Biochemist: The target is a Bacillota protein annotated as containing a large polyvalent protein associated domain. Its sequence is: MMELKIASRTCRDQTGEPRTFHYALTVDTVETDTFCCENYGVRVWEDHGEDETIPGITTSASRIDELMTLLVDNRVGPAGLRDVVEDWL

The starting design is a 90-residue minibinder: SNFDISKAMKEIDERKEKAIKALEKEIKLGPSKEELKERADHLADEIQIHIKYLKQKIEDKDSDYKFDEKEVNDFINVLKKKKAYVLSLQ

Predicted complex (target, then binder):
């Protein structure tokens, strides 16, 4: 699994405490009898905190870019990642 | 940060070269014109997402890791040539 860091974003939670989230693209290889392609996932983590990875979400580069943009722009944290991805699918 | 852009660029290059060789082999086996176009377009899209994120890394000054912008730009140009070649195969 290859991992490519995309962005970091800082926001403040409901108590005013600063939180920094890191976002990475995960890239696996998928081989079938007829083709070889990339299978994309996402990782979201906080330094010294939660670290959530969902691999193999889609083989579509355009779809994973849409999901990554959604996650980064909305400052989705690791605890909310699975729910957001499940609703997005 | 555990991110190593030089290692990532090498791995991207190796993976994309492997995929290009597979596409070239498919051409010799004679798949339908529609199937060949779909596979070429899909591979071109994979190359393009790597180009996009490498460009974004150069433009994003938030990284706490320095890298050689010329090396990254040179590799982006390599990927652009690979993408153009892939699209020419259909």
């Amino acid at each position: 699994m290859m991992e490519l860091k995309i962005a970091s974003r800082t926001c403040r939670d409901q108590t005013g405490e600063p939180r920094t989230f890191h976002y990475a693209l995960t890239v696996d290889t998928v081989e079938t009898d007829t083709f070889c392609c990339e299978n994309y996932g996402v990782r979201v983590w906080e330094d010294h905190g939660e670290d959530e990875t969902i691999p193999g979400i889609t083989t579509s580069a355009s779809r994973i870019d849409e999901l990554m943009t959604l996650l980064v722009d909305n400052r989705v944290g690791p605890a909310g990642l699975r729910d957001v991805v499940e609703d997005w699918l | 940060s555990n991110f190593d852009i030089s290692k990532a660029m090498k791995e991207i290059d190796e993976r994309k070269e492997k995929a290009i060789k597979a596409l070239e082999k498919e051409i010799k086996l004679g798949p339908s014109k529609e199937e060949l176009k779909e596979r070429a377009d899909h591979l071109a899209d994979e190359i393009q997402i790597h180009i996009k994120y490498l460009k974004q890394k150069i433009e994003d000054k938030d990284s706490d890791y320095k890298f050689d912008e010329k090396e990254v730009n040179d590799f982006i140009n390599v990927l652009k040539k690979k993408k153009a070649y892939v699209l020419s195969l259909q």

Where does it sit?

Structural biologist: Its first two helices lie against target strands carrying M2, I6, L25, E38 and Y40, and a target helix carrying A61 and D65. The structures and binding effects all come from a prediction model, so they are presumably sensible guesses, but none is measured.

Biochemist: With the start as our reference, what does the first round's edit, D45W, do?

Structural biologist: Predicted affinity decreases sharply. Binder D45, in helix 2, only grazes target A61, and with tryptophan the complex cannot be placed with confidence. There may be no room for so large a ring.

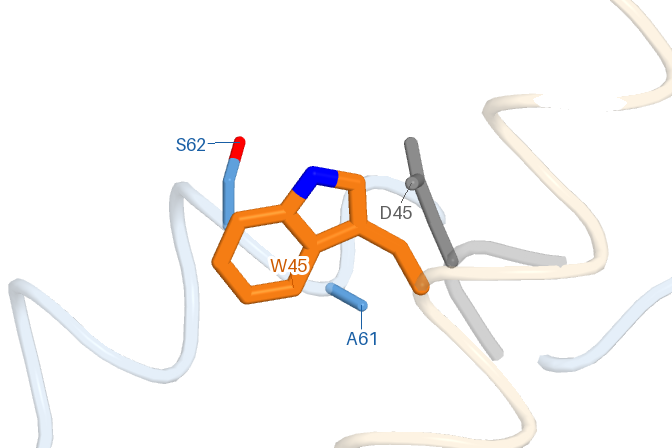
D45W near target A61 and S62, with the old side chain gray, the new one orange and target residues blue. Each close-up shows one of several predicted models, with close polar atoms joined by dashes; the text counts only contacts that most of the models share.

Biochemist: What about Y53F, further along helix 2?

Structural biologist: Predicted affinity is about the same, so the reference stays. Both rings rest on target I6 and L25. Phenylalanine lacks the hydroxyl that hydrogen-bonds to target D65, but reaches target M68. Contacts elsewhere come and go too, and the changes may cancel.

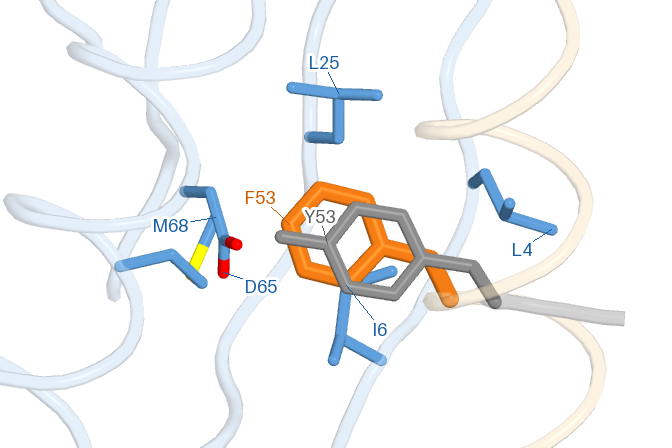
Y53F among target L4, I6, L25, D65 and M68.

Biochemist: And E11Q, in helix 1?

Structural biologist: It ties by the score and is not kept. Glutamate and glutamine both lie against target M2, suggesting that this contact needs no charge.

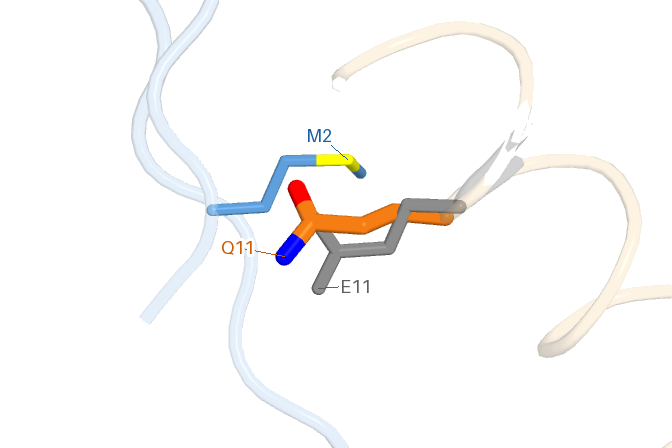
E11Q beside target M2.

Biochemist: How does K52H fare?

Structural biologist: Predicted affinity hardly moves, and lysine stays. From helix 2, it leans on target D65 and forms a salt bridge, whereas histidine offers a hydrogen bond. The charge pair seems dispensable.

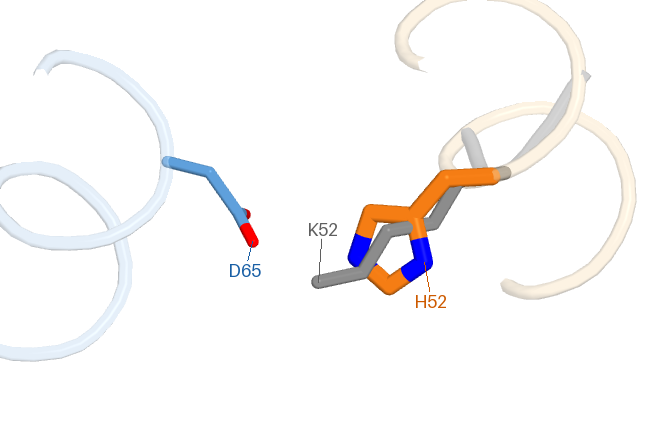
K52H beside target D65.

Biochemist: What happens with Q56Y?

Structural biologist: It is inferior by the score. Either side chain only brushes target I6 from helix 2, so the ring adds bulk without a firm contact. Binder Y53 gains packing against target M68, which leaves the decline unexplained.

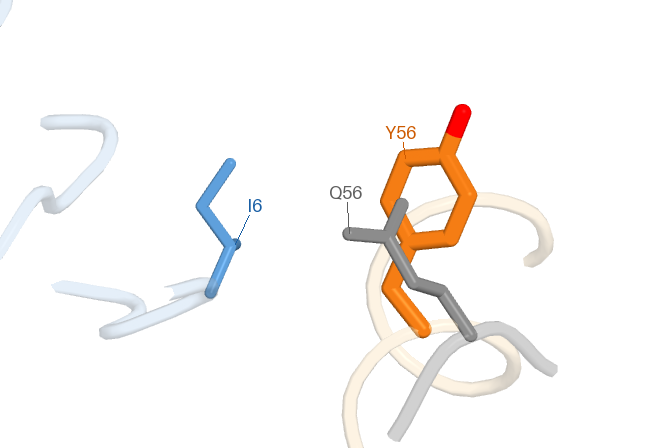
Q56Y near target I6.

Biochemist: And D45P?

Structural biologist: Predicted affinity decreases greatly. The light touch on target A61 gives way to a complex with no reliable arrangement. Proline lacks the backbone amide hydrogen that a helix uses, so it may distort helix 2. Since tryptophan also fares badly, losing aspartate itself could matter.

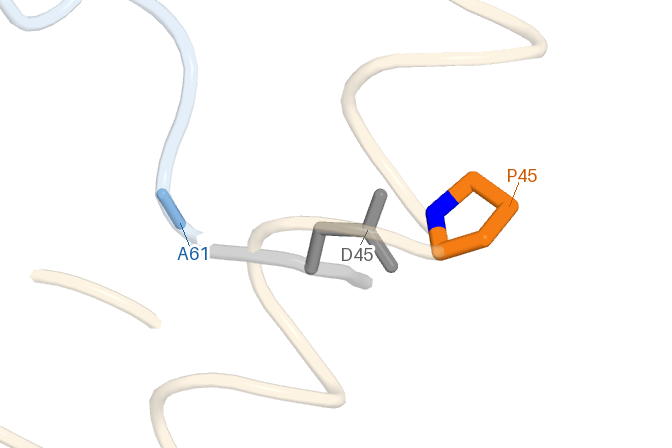
D45P near target A61.

Biochemist: What does I49L do in the next round?

Structural biologist: Predicted affinity increases, and this becomes the reference. Leucine keeps isoleucine's contacts with target Y40 and A61 and also reaches target D65. It branches farther from the backbone, which probably suits both this patch and helix 2.

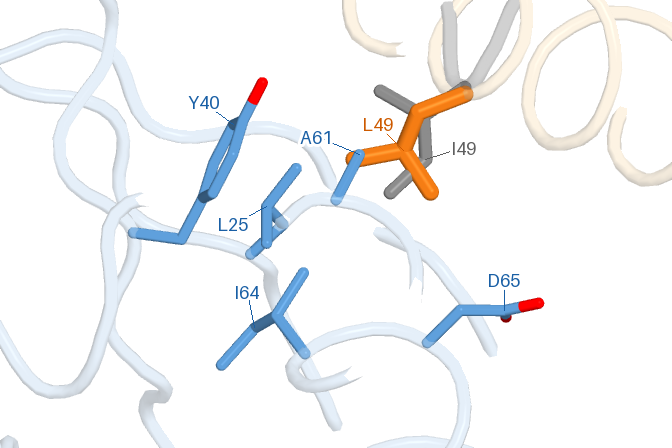
I49L among target L25, Y40, A61, I64 and D65.

Biochemist: How about D62E, in the loop after helix 2?

Structural biologist: It is level with the reference by the score, so it is set aside. Aspartate has no lasting target partner, while the longer glutamate forms a salt bridge with target R9. That bridge alone apparently adds little.

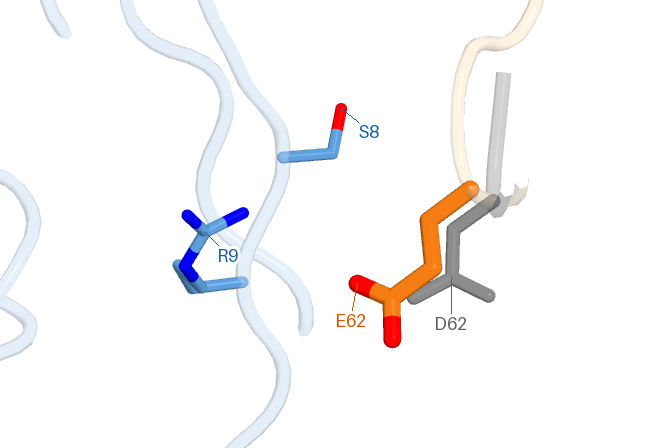
D62E near target S8 and R9.

Biochemist: And D62E together with Y65D?

Structural biologist: The pair is superior by the score, and both edits enter the reference. Neither original loop residue holds a steady target contact. Now binder E62 lies along target R9, forms salt bridges with R9 and R75, and hydrogen-bonds to the T10 backbone. The binder's new D65 packs and pairs with target K5, and binder D60 settles against target A7. Acidic side chains plausibly suit this basic patch. As D62E alone is neutral, Y65D seems needed, though it may act partly through E62.

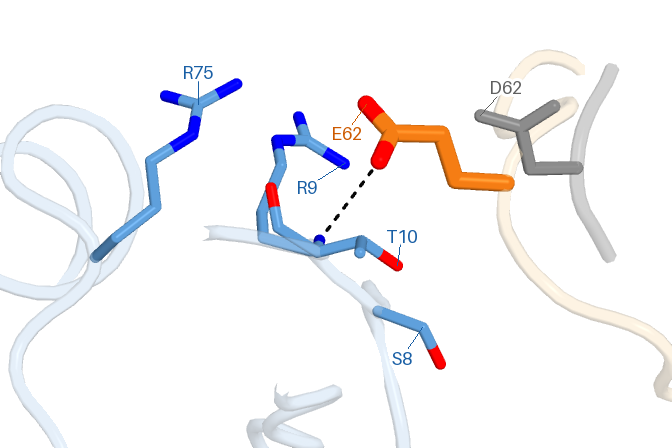
D62E with target S8, R9, T10 and R75.

Biochemist: What comes of K18R, in helix 1?

Structural biologist: Predicted affinity is essentially unchanged, and the reference stands. Lysine touches target E31 and forms a salt bridge with it, while arginine finds no consistent partner. That bridge probably contributes little.

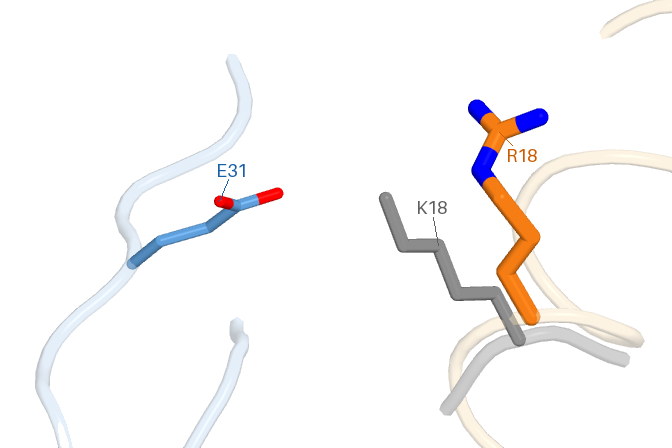
K18R near target E31.

Biochemist: What about K57F?

Structural biologist: Predicted affinity increases, so F57 joins the reference. This helix 2 lysine only skims target K5 and I6, whereas phenylalanine rests against K5, and binder Y53 gains contact with target L4. The ring may cover the hydrocarbon part of target K5 while removing a positive charge beside it.

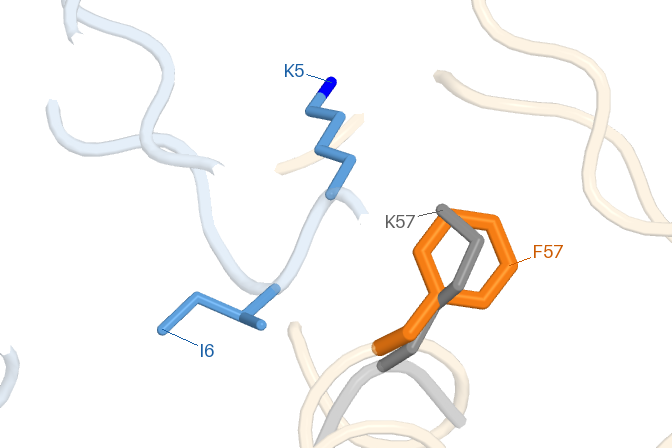
K57F beside target K5 and I6.

Biochemist: And D60H, in the loop?

Structural biologist: By the score it is far inferior. Aspartate sits against target A7, hydrogen-bonds to the S8 backbone and forms a salt bridge with R9. Histidine merely grazes target I6 and R9. Binder E62 also shifts toward other partners, and binder F57 loses its packing on target K5, so D60 probably anchors this whole stretch.

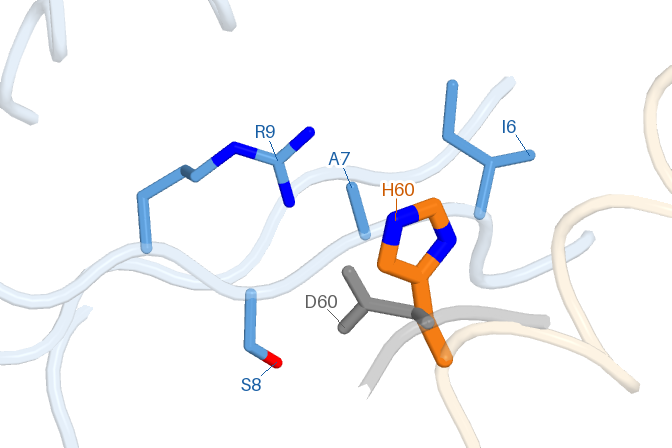
D60H with target I6, A7, S8 and R9.

Biochemist: How does the round with F3M and K52V go?

Structural biologist: Predicted affinity holds about steady, and neither edit is kept. Near the binder's N terminus, F3 contacts target L4 and K5, while methionine contacts E3 and K5. Valine gives up lysine's packing and salt bridge with target D65. Both edits may be tolerated, or their effects may offset each other.

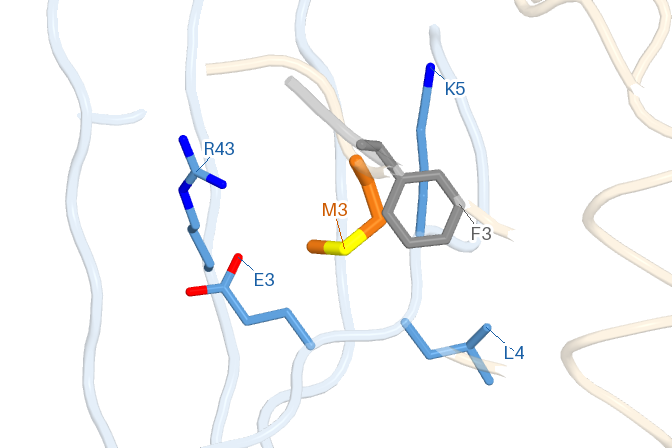
F3M near target E3, L4, K5 and R43.

Biochemist: What does E62L do?

Structural biologist: Predicted affinity decreases, so glutamate stays. Its links to target R9, R75 and T10 disappear, and leucine instead lies on target K5, I6 and A7, with a backbone hydrogen bond to K5. Binder Y53 also loses some packing. The new contacts apparently cannot replace the charged network.

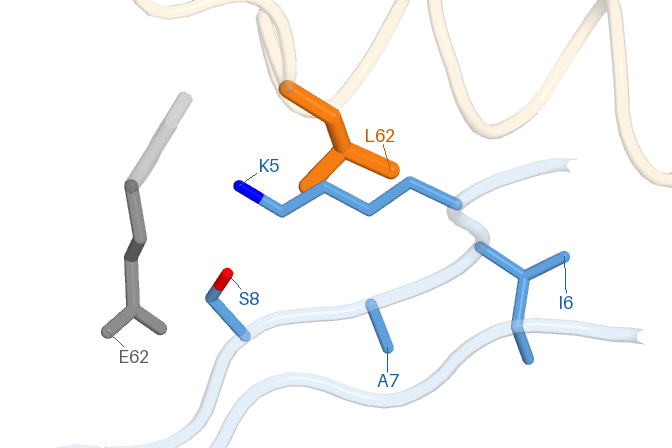
E62L with target K5, I6, A7 and S8, the old binder overlaid on the new pose.

Biochemist: And E26F, in helix 1?

Structural biologist: Predicted affinity increases greatly, making this the reference. Both side chains scarcely reach target T34, so local contacts do not explain it. Elsewhere, binder S1 gains a backbone hydrogen bond to target D47, and binder F3 and R15 gain packing on target E3 and T29 respectively, while binder R39 and L54 lose some. The effect may be indirect.

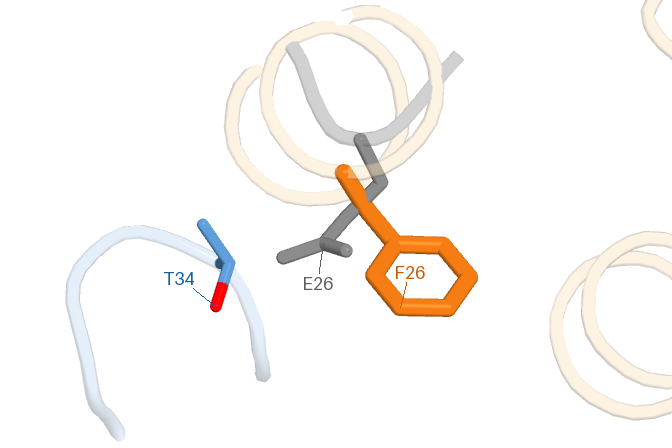
E26F near target T34.

Biochemist: What about I5M, in the same helix?

Structural biologist: It is comparable by the score and is not carried forward. Isoleucine only brushes target L4, while methionine packs against it, as binder I12 now does. The extra contact brings no evident predicted benefit.

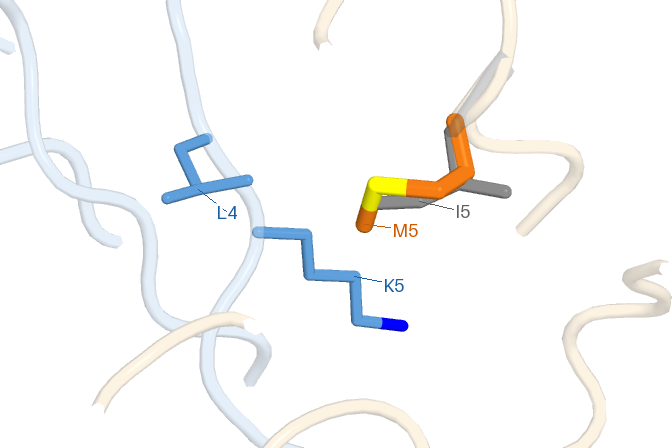
I5M beside target L4 and K5.

Biochemist: Which design ranks highest overall?

Structural biologist: The one carrying E26F, I49L, K57F, D62E and Y65D, which is far superior to the start by the score and has a confidently predicted interface: SNFDISKAMKEIDERKEKAIKALEKFIKLGPSKEELKERADHLADEIQLHIKYLKQFIEDKESDDKFDEKEVNDFINVLKKKKAYVLSLQ

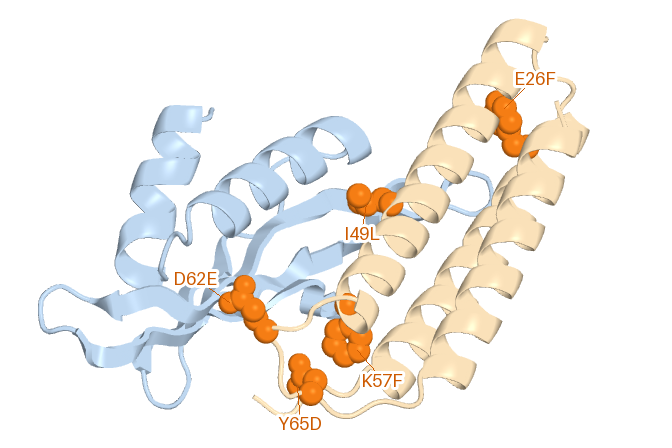
The final complex, with the target pale blue, the binder pale orange and side chains that differ from the start as orange spheres.

Biochemist: So what does this target want from a binder?

Structural biologist: The predictions favor a helix with a hydrophobic face, followed by an acidic loop. On that helix, leucine at 49 meets target Y40, A61 and D65, tyrosine or phenylalanine at 53 covers target I6 and L25, and phenylalanine at 57 lies on target K5. In the loop, they favor D60 and E62 around target R9 and the neighboring backbone, with aspartate at binder position 65 facing target K5. They also favor phenylalanine at 26, for unclear reasons. Binder R15 contacts target M2 and V27, and binder K16, E46 and H50 surround target E38, though no edit tests these positions.

Binder positions 5, 11, 18 and 52 look tolerant of the replacements tried. The predictions argue against tryptophan or proline at 45, tyrosine at 56, and trading the loop's acids for histidine at 60 or leucine at 62.